A surface that mixes exposed hydrophobic side chains with carboxylates poses a double problem: a partner has to cover the former without stranding the latter away from water. The target here, a sigma-70 family RNA polymerase sigma factor from Blautia, presented such a surface on its helices and their connecting loops.

Target sequence: MVILQAESAELHQNIAKLSEHEQFIIKSIYFEGMKQVELAKILGISKVRMSQKVSAILKKMRKMYEMG

Starting minibinder, 92 residues: DKLSEEEKERRFRIILRAAELSAASSSSDPKERAEARAQFEKYRKTLLSVAKKLSESDKEEIVKVFEEAQKNGKLTPKQQAIVDKAIEKAEA

Predicted structure:
């Protein structure tokens, strides 16, 4: 969650480096406030699969922040 | 339990975006993907522009249509007719 607490300019730059689907997932949950279980239902995947996708995205973003 | 007005509006927007993105990867043919995505994008923009004029029952029906459509990345002619009718009512 630390990555999402960063200043918006750097956060938007790192989000823009994600795939379009990854951006949709992260924006839906953290900017729009959608619950992971609800987004999982919309996307037709399990709650566990959604949690795994979110964790992978956040890990990717953490590496971007640490390298940038 | 019952969603707040803000939660309903958020869900409406997100379902329309999800369907659009599903259309962007729905076919091995790039022309088909582009056409399907353009159709969903046009519907999303139109529906959001008239959202305040849509009845709750029309919004619920549209949500169901797009939830189903995003699984296939396409709108059927019957689904399009449902959405077109709701838009026509809202614009009248």

All structures and outcomes described here were predicted by computation, not measured, and real binding may differ.

At the start, the binder's first helix lay across target F24, with arginines from its first and second helices reaching target E32 and E20. Its third helix met target I42. Each step altered the best design so far, called the parent, and changes were carried forward only when they improved on it.

The first step combined I14L and L21T in the first helix. Binder I14 had rested against target F24, S28, E32 and M34, and binder L21 against target E20 and F24. The predicted effect on affinity was severely detrimental. The variant could not be placed on the target with confidence, so its contacts were unknown. Moving a branch at position 14 and making position 21 smaller and polar may each have loosened the cover over target F24.

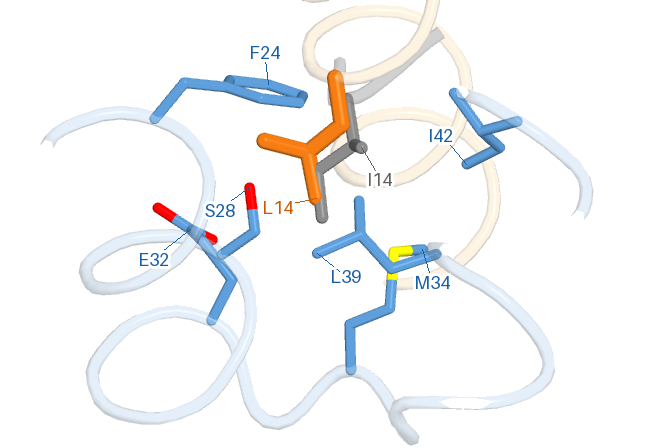
I14L beside target F24, S28, E32, M34, L39 and I42, with the old side chain gray, the new one orange and target residues blue. Dashes in these pictures mark polar contacts in a single prediction; only those that persist from model to model count as bonds in the text.

Next came A18P and Q70E. Binder A18 had touched target F24, while Q70, in the third helix, had hydrogen-bonded to the backbone of target I42. Following these changes, the binder was predicted to bind far more weakly, with no reliable bound arrangement. Proline lacks the amide hydrogen that a helix needs, and glutamate cannot donate a hydrogen bond as glutamine does; either could have been responsible.

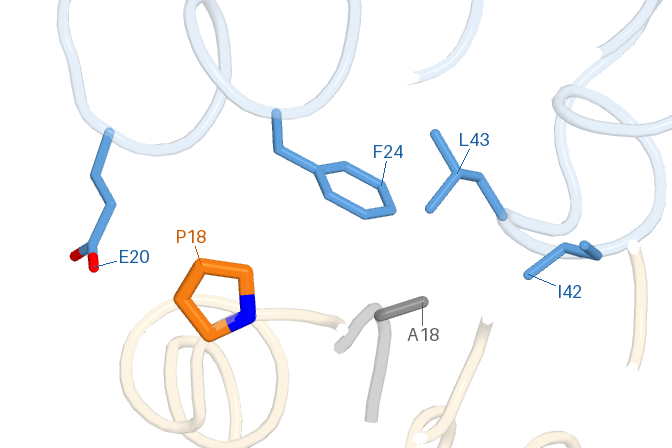
A18P, laid onto the parent's pose, with target E20, F24, I42 and L43.

R10Q and R13Q neutralized two arginines of the first helix. Binder R10 had lain against target E32 and hydrogen-bonded to its backbone, and R13 had formed a salt bridge with its side chain. The computed call was much worse. No convincing complex emerged, which suggested that shorter, uncharged amides could not hold this glutamate as the pair of arginines had.

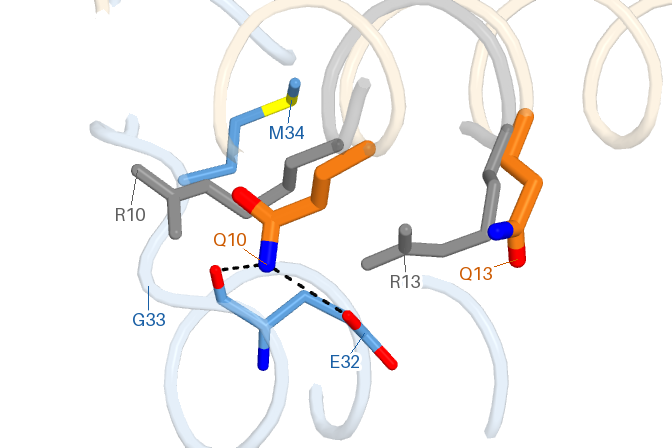
R10Q and R13Q with target E32, G33 and M34.

The fourth step made E20S, R37K and Q70A. The binder's own E20 had no lasting target contact, whereas R37, in the second helix, had paired with target E20, and Q70 with the backbone of target I42. Against the parent, the variant was expected to bind much more weakly, and its placement was uncertain. Lysine kept the charge but not the reach of arginine, and alanine gave up a hydrogen bond, so there were at least two plausible causes.

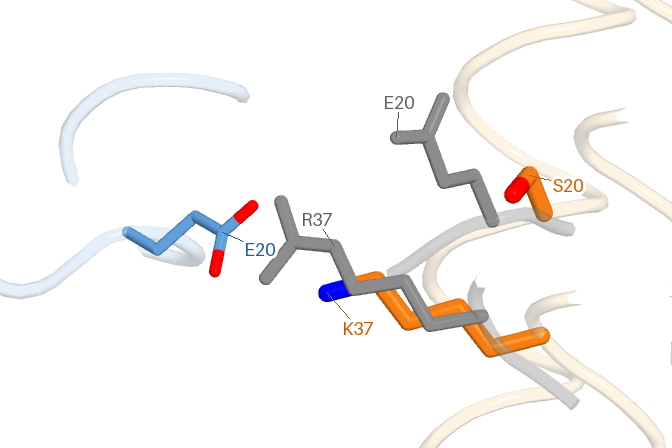
Binder changes R37K and E20S with target E20.

A24I, A51I and K71R fell in the first, second and third helices, at positions without persistent target contacts. As a result of these changes, predicted affinity was gained, and all three passed into the parent. None of the new side chains engaged the target steadily either, so the contacts did not explain the gain.

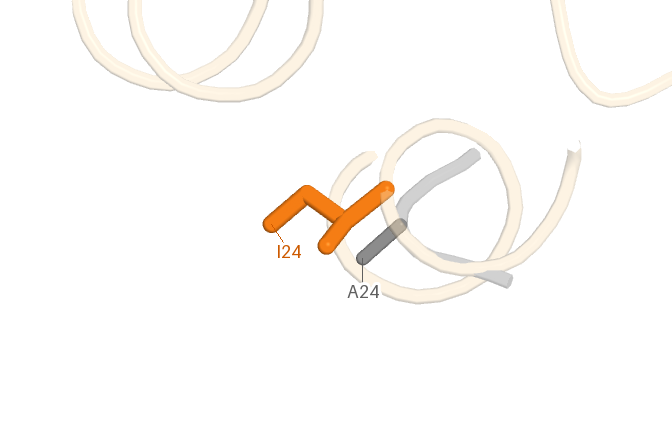
A24I, with no target residue near enough to draw.

R10K and R37F then altered the binder arginines that held the backbone of target E32 and the carboxylate of target E20. The prediction was that they left the binder holding the target far less tightly, in no well-defined orientation. Lysine offers fewer hydrogen-bonding directions than arginine, and phenylalanine cannot form a salt bridge, so both polar attachments may have suffered.

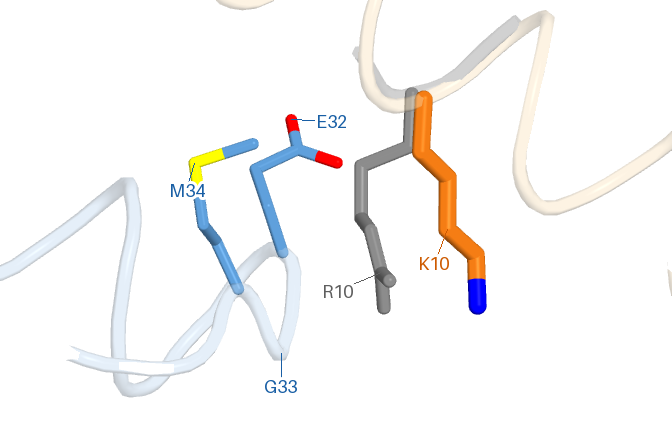
R10K, superposed on the parent's pose, with target E32, G33 and M34.

The seventh step paired Y43L with Q70V. Binder Y43, in the second helix, had no regular target contact, and in this parent Q70 only grazed target I42 and L43. The modelled effect on affinity was beneficial, and both changes were kept. Binder L43 stayed out of the interface, and V70 brushed the same two target residues. A nonpolar side chain may have suited those aliphatic neighbours, although an effect of Y43L within the binder was also possible.

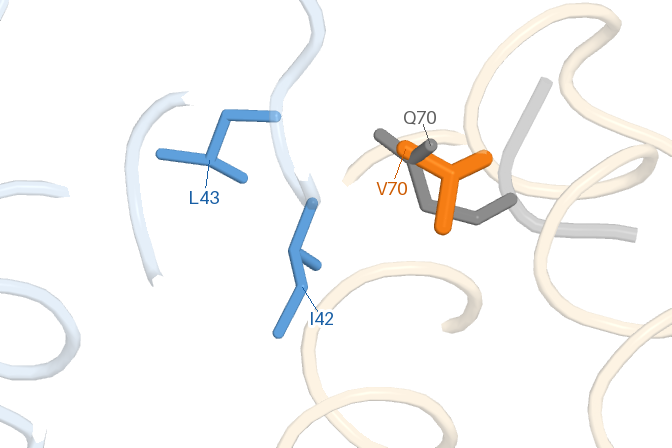
Q70V with target I42 and L43.

R10H and I15F followed. Binder R10 now hydrogen-bonded to the backbone of both target E32 and G33, and I15, in the first helix, leaned on target I42. With these changes, binding was computed to be far weaker, and no trustworthy pose remained. Histidine was perhaps too short to reach that backbone, or the phenyl ring too bulky beside target I42.

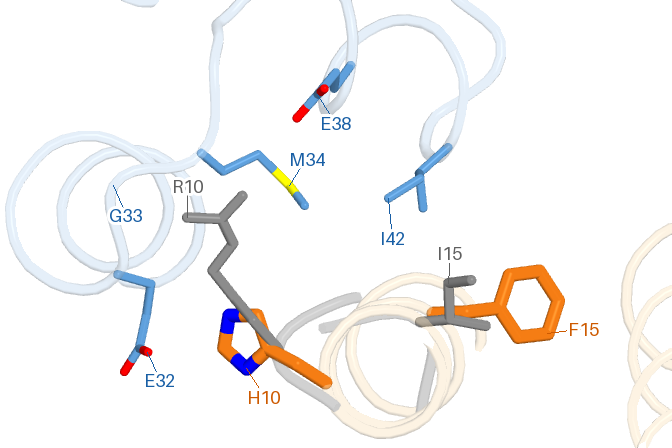
R10H and I15F with target E32, G33, M34, E38 and I42.

The ninth step joined R10Y to A18P, replacing the same arginine and the alanine that faced target F24. The predicted verdict was much worse, with no credible docking. Both variants containing P18 had now fared alike, consistent with a disrupted first helix, but in each the proline had a companion change that could also account for the loss.

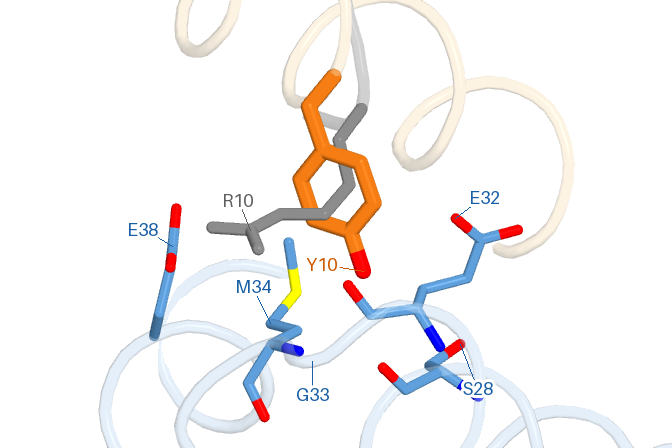
R10Y, laid onto the parent's pose, with target S28, E32, G33, M34 and E38.

D1H changed the binder's first residue, which lay in a loop and had no sustained target contact. Variant and parent were expected to bind about equally, and the parent was retained. The histidine found no partner either, so the lost negative charge apparently mattered little.

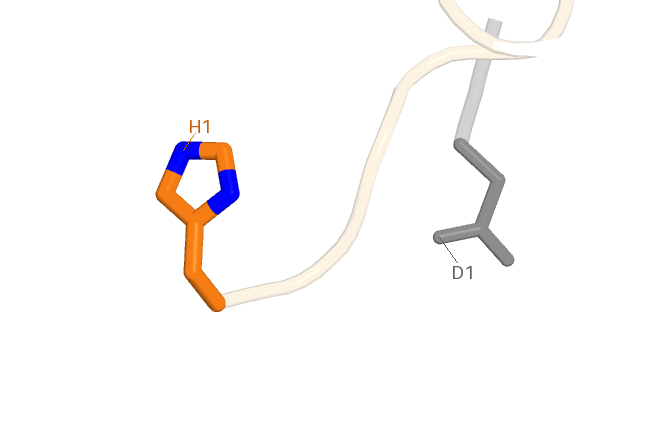
D1H, with the parent laid onto the new pose and no target residue close enough to show.

I15A and V63F shrank one side chain and enlarged another. Binder I15 had pressed on target I42, while V63, in the third helix, had made no consistent contact. As a result, modelled affinity was gained, and the variant became the parent. A15 only skimmed target I42, but F63 now packed against it, and binder V70 settled onto target L43. The cover of target I42 had thus passed from the first helix to the third. The alanine may have made room for the ring, though neither change was tested alone.

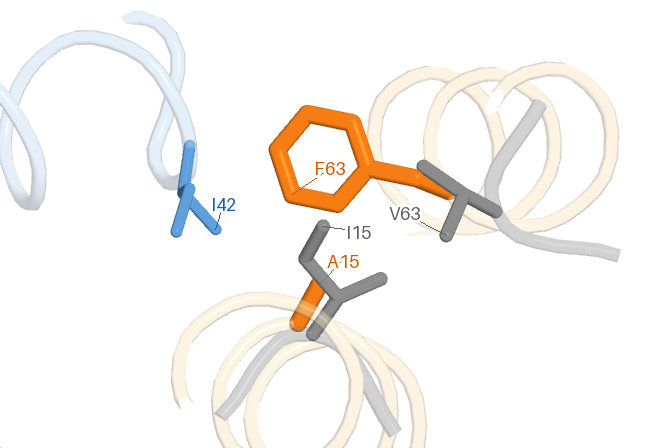
I15A and V63F with target I42.

The twelfth step made A15H, A18S and E67R. Binder A15 had lightly touched target I42, A18 had sat against target F24, and E67, in the third helix, had grazed target K41 and I42. These changes were predicted to leave binding far looser, and the complex was poorly defined. Histidine could have crowded binder F63, serine put a hydroxyl at a nonpolar contact, and arginine might have been repelled by target K41.

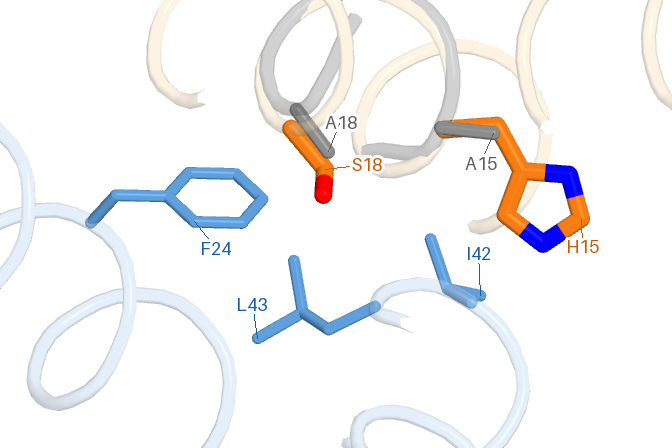
A18S and A15H with target F24, I42 and L43.

R37Y and E67Q replaced the binder's salt-bridge partner for target E20 and the glutamate bordering target K41 and I42. The expected effect on affinity was detrimental, though the binder kept a defined pose. Y37 hydrogen-bonded to target E20, and Q67 retained the glancing contacts. A neutral hydrogen bond was probably an incomplete substitute for the ion pair, and losing a negative charge near target K41 may have added to the cost.

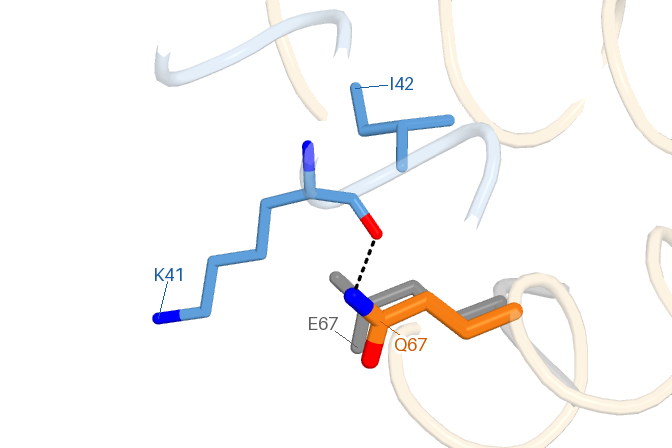
E67Q with target K41 and I42.

R11K, A15F and L21K all lay in the first helix. Binder R11 had brushed target M34 and I42, A15 had just reached target I42, and L21 had covered target E20 and F24. Following these changes, the binder was predicted to bind much more weakly and could not be positioned reliably. Likely liabilities were a charge beside target F24 and a second ring competing with binder F63 for space.

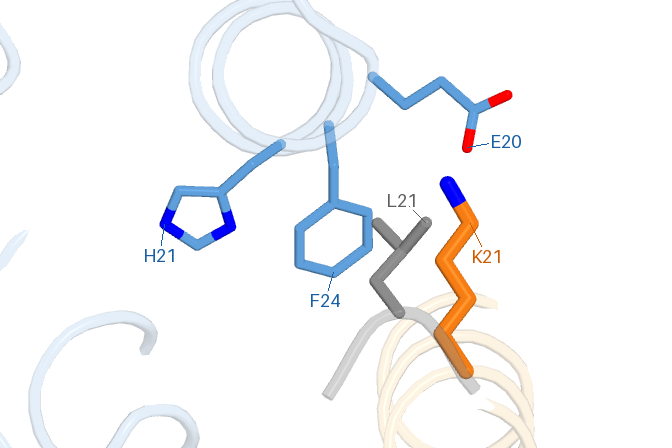
L21K with target E20, H21 and F24.

F12L, also in the first helix, changed a residue with no stable target contact. The computed call was better, and the change was carried forward. L12 likewise stayed off the target, but binder R71 gained a hydrogen bond to the backbone of target I42. Here the benefit could be assigned to a single change, and it was presumably indirect: the smaller side chain may have let the helices settle differently.

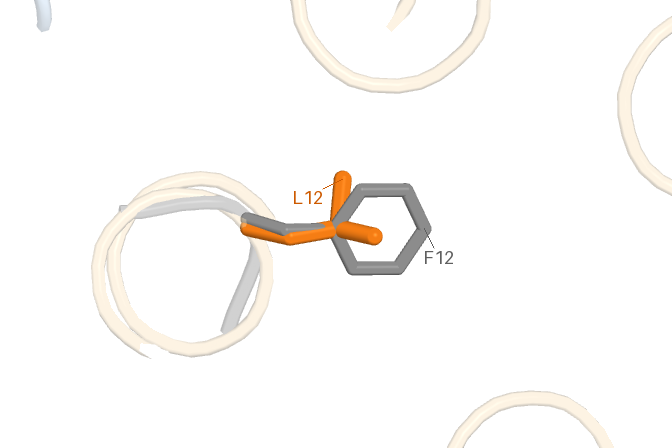
F12L, with no target residue within drawing distance.

The sixteenth step combined R13S, L21Y and R71K. Binder R13 had paired with target E32, L21 had rested on target E20 and F24, and R71 was now modelled bonding to the backbone of both target K41 and I42. Compared with the parent, the variant was predicted to bind far more weakly, without a dependable pose. Serine could not replace the salt bridge, tyrosine may have been too large, and lysine may not have spanned both backbone sites.

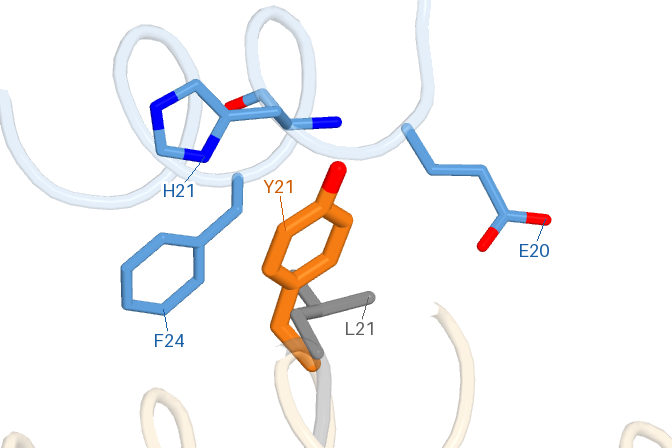
L21Y with target E20, H21 and F24.

I14Y and V70W put aromatic rings at two aliphatic positions. Binder I14 had nestled among target F24, S28, E32 and M34, and V70 against target L43. As a result, much of the predicted affinity was lost, along with any clear binding geometry. Overfilling was a reasonable inference, especially in the enclosed space around position 14.

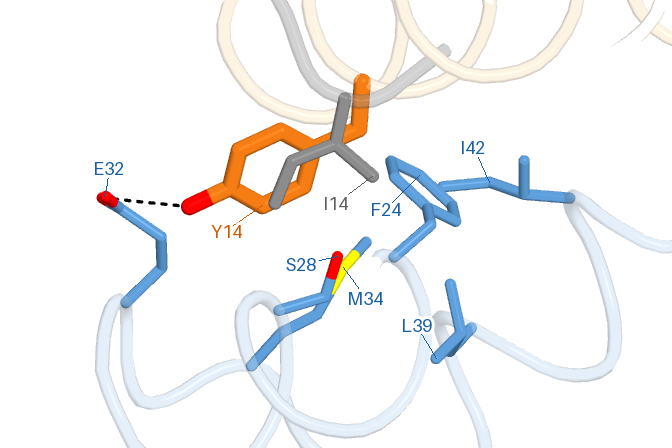
I14Y with target F24, S28, E32, M34, L39 and I42.

R10W and V70A altered the binder's contacts with target E32 and L43, respectively. They were expected to leave it binding much less tightly, and no secure placement was found. Tryptophan probably could not reproduce the arginine's reach to the backbone, while alanine may have been too small to meet the target leucine.

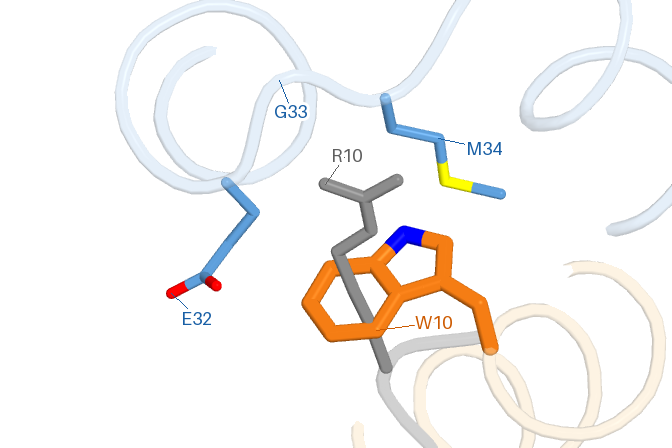
R10W with target E32, G33 and M34.

Another step made R11A, E67M and V83L. Binder R11 had lightly touched target M34, E38 and I42, E67 had skirted target K41 and I42, and V83, in the fourth helix, had no steady partner on the target. The predicted effect on affinity was strongly detrimental, and the pose became uncertain. Such faint contacts did not readily explain so large a loss; longer-range attraction between charges, or the binder's own packing, may have been disturbed.

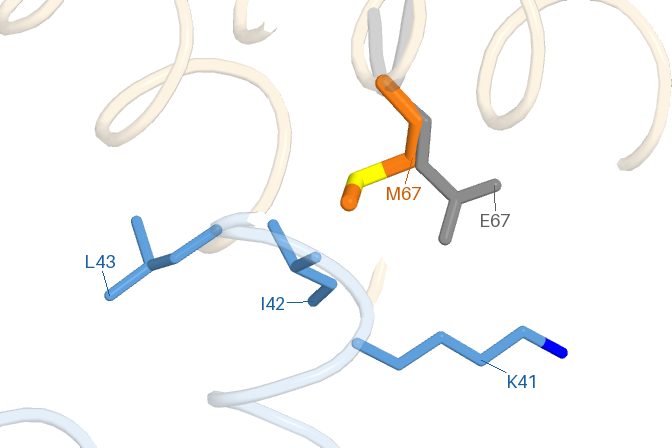
E67M, superposed on the parent's pose, with target K41, I42 and L43.

The best design was the parent established by F12L, which also carried I15A, A24I, Y43L, A51I, V63F, Q70V and K71R. It was predicted to bind far better than the starting design, through a confidently modelled interface.

Final sequence: DKLSEEEKERRLRIALRAAELSAISSSSDPKERAEARAQFEKLRKTLLSVIKKLSESDKEEIFKVFEEAVRNGKLTPKQQAIVDKAIEKAEA

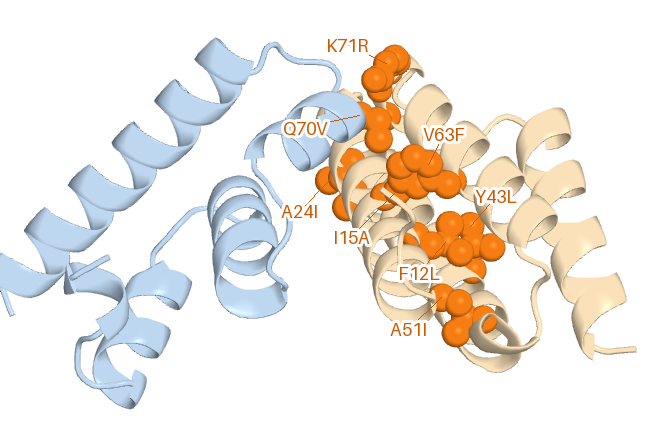
The whole final complex, with the target pale blue, the binder pale orange and side chains that differ from the start as orange spheres.

For this target, the predictions favored a close-fitting nonpolar centre flanked by arginines. Binder I14, A18 and L21 covered target F24, with I14 also reaching target S28, E32 and M34. On one side, binder R10 and R13 held the backbone and carboxylate of target E32; on the other, R17 and R37 formed salt bridges with target E20. Around target I42 and L43, the favored arrangement was a small residue at binder position 15 together with an aromatic ring at 63, a compact aliphatic side chain at 70, and an arginine at 71 bonding to the backbone of target K41 and I42. Changes outside the interface, F12L most clearly, could also help.

The predictions disfavored variants that replaced binder R10, R13 or R37, put proline or serine at 18, placed a ring at 15, altered the shape or polarity of I14 and L21, or gave up the peripheral R11 or E67. Because those changes always came in combination, they mark features to preserve, without establishing the cost of losing any one alone.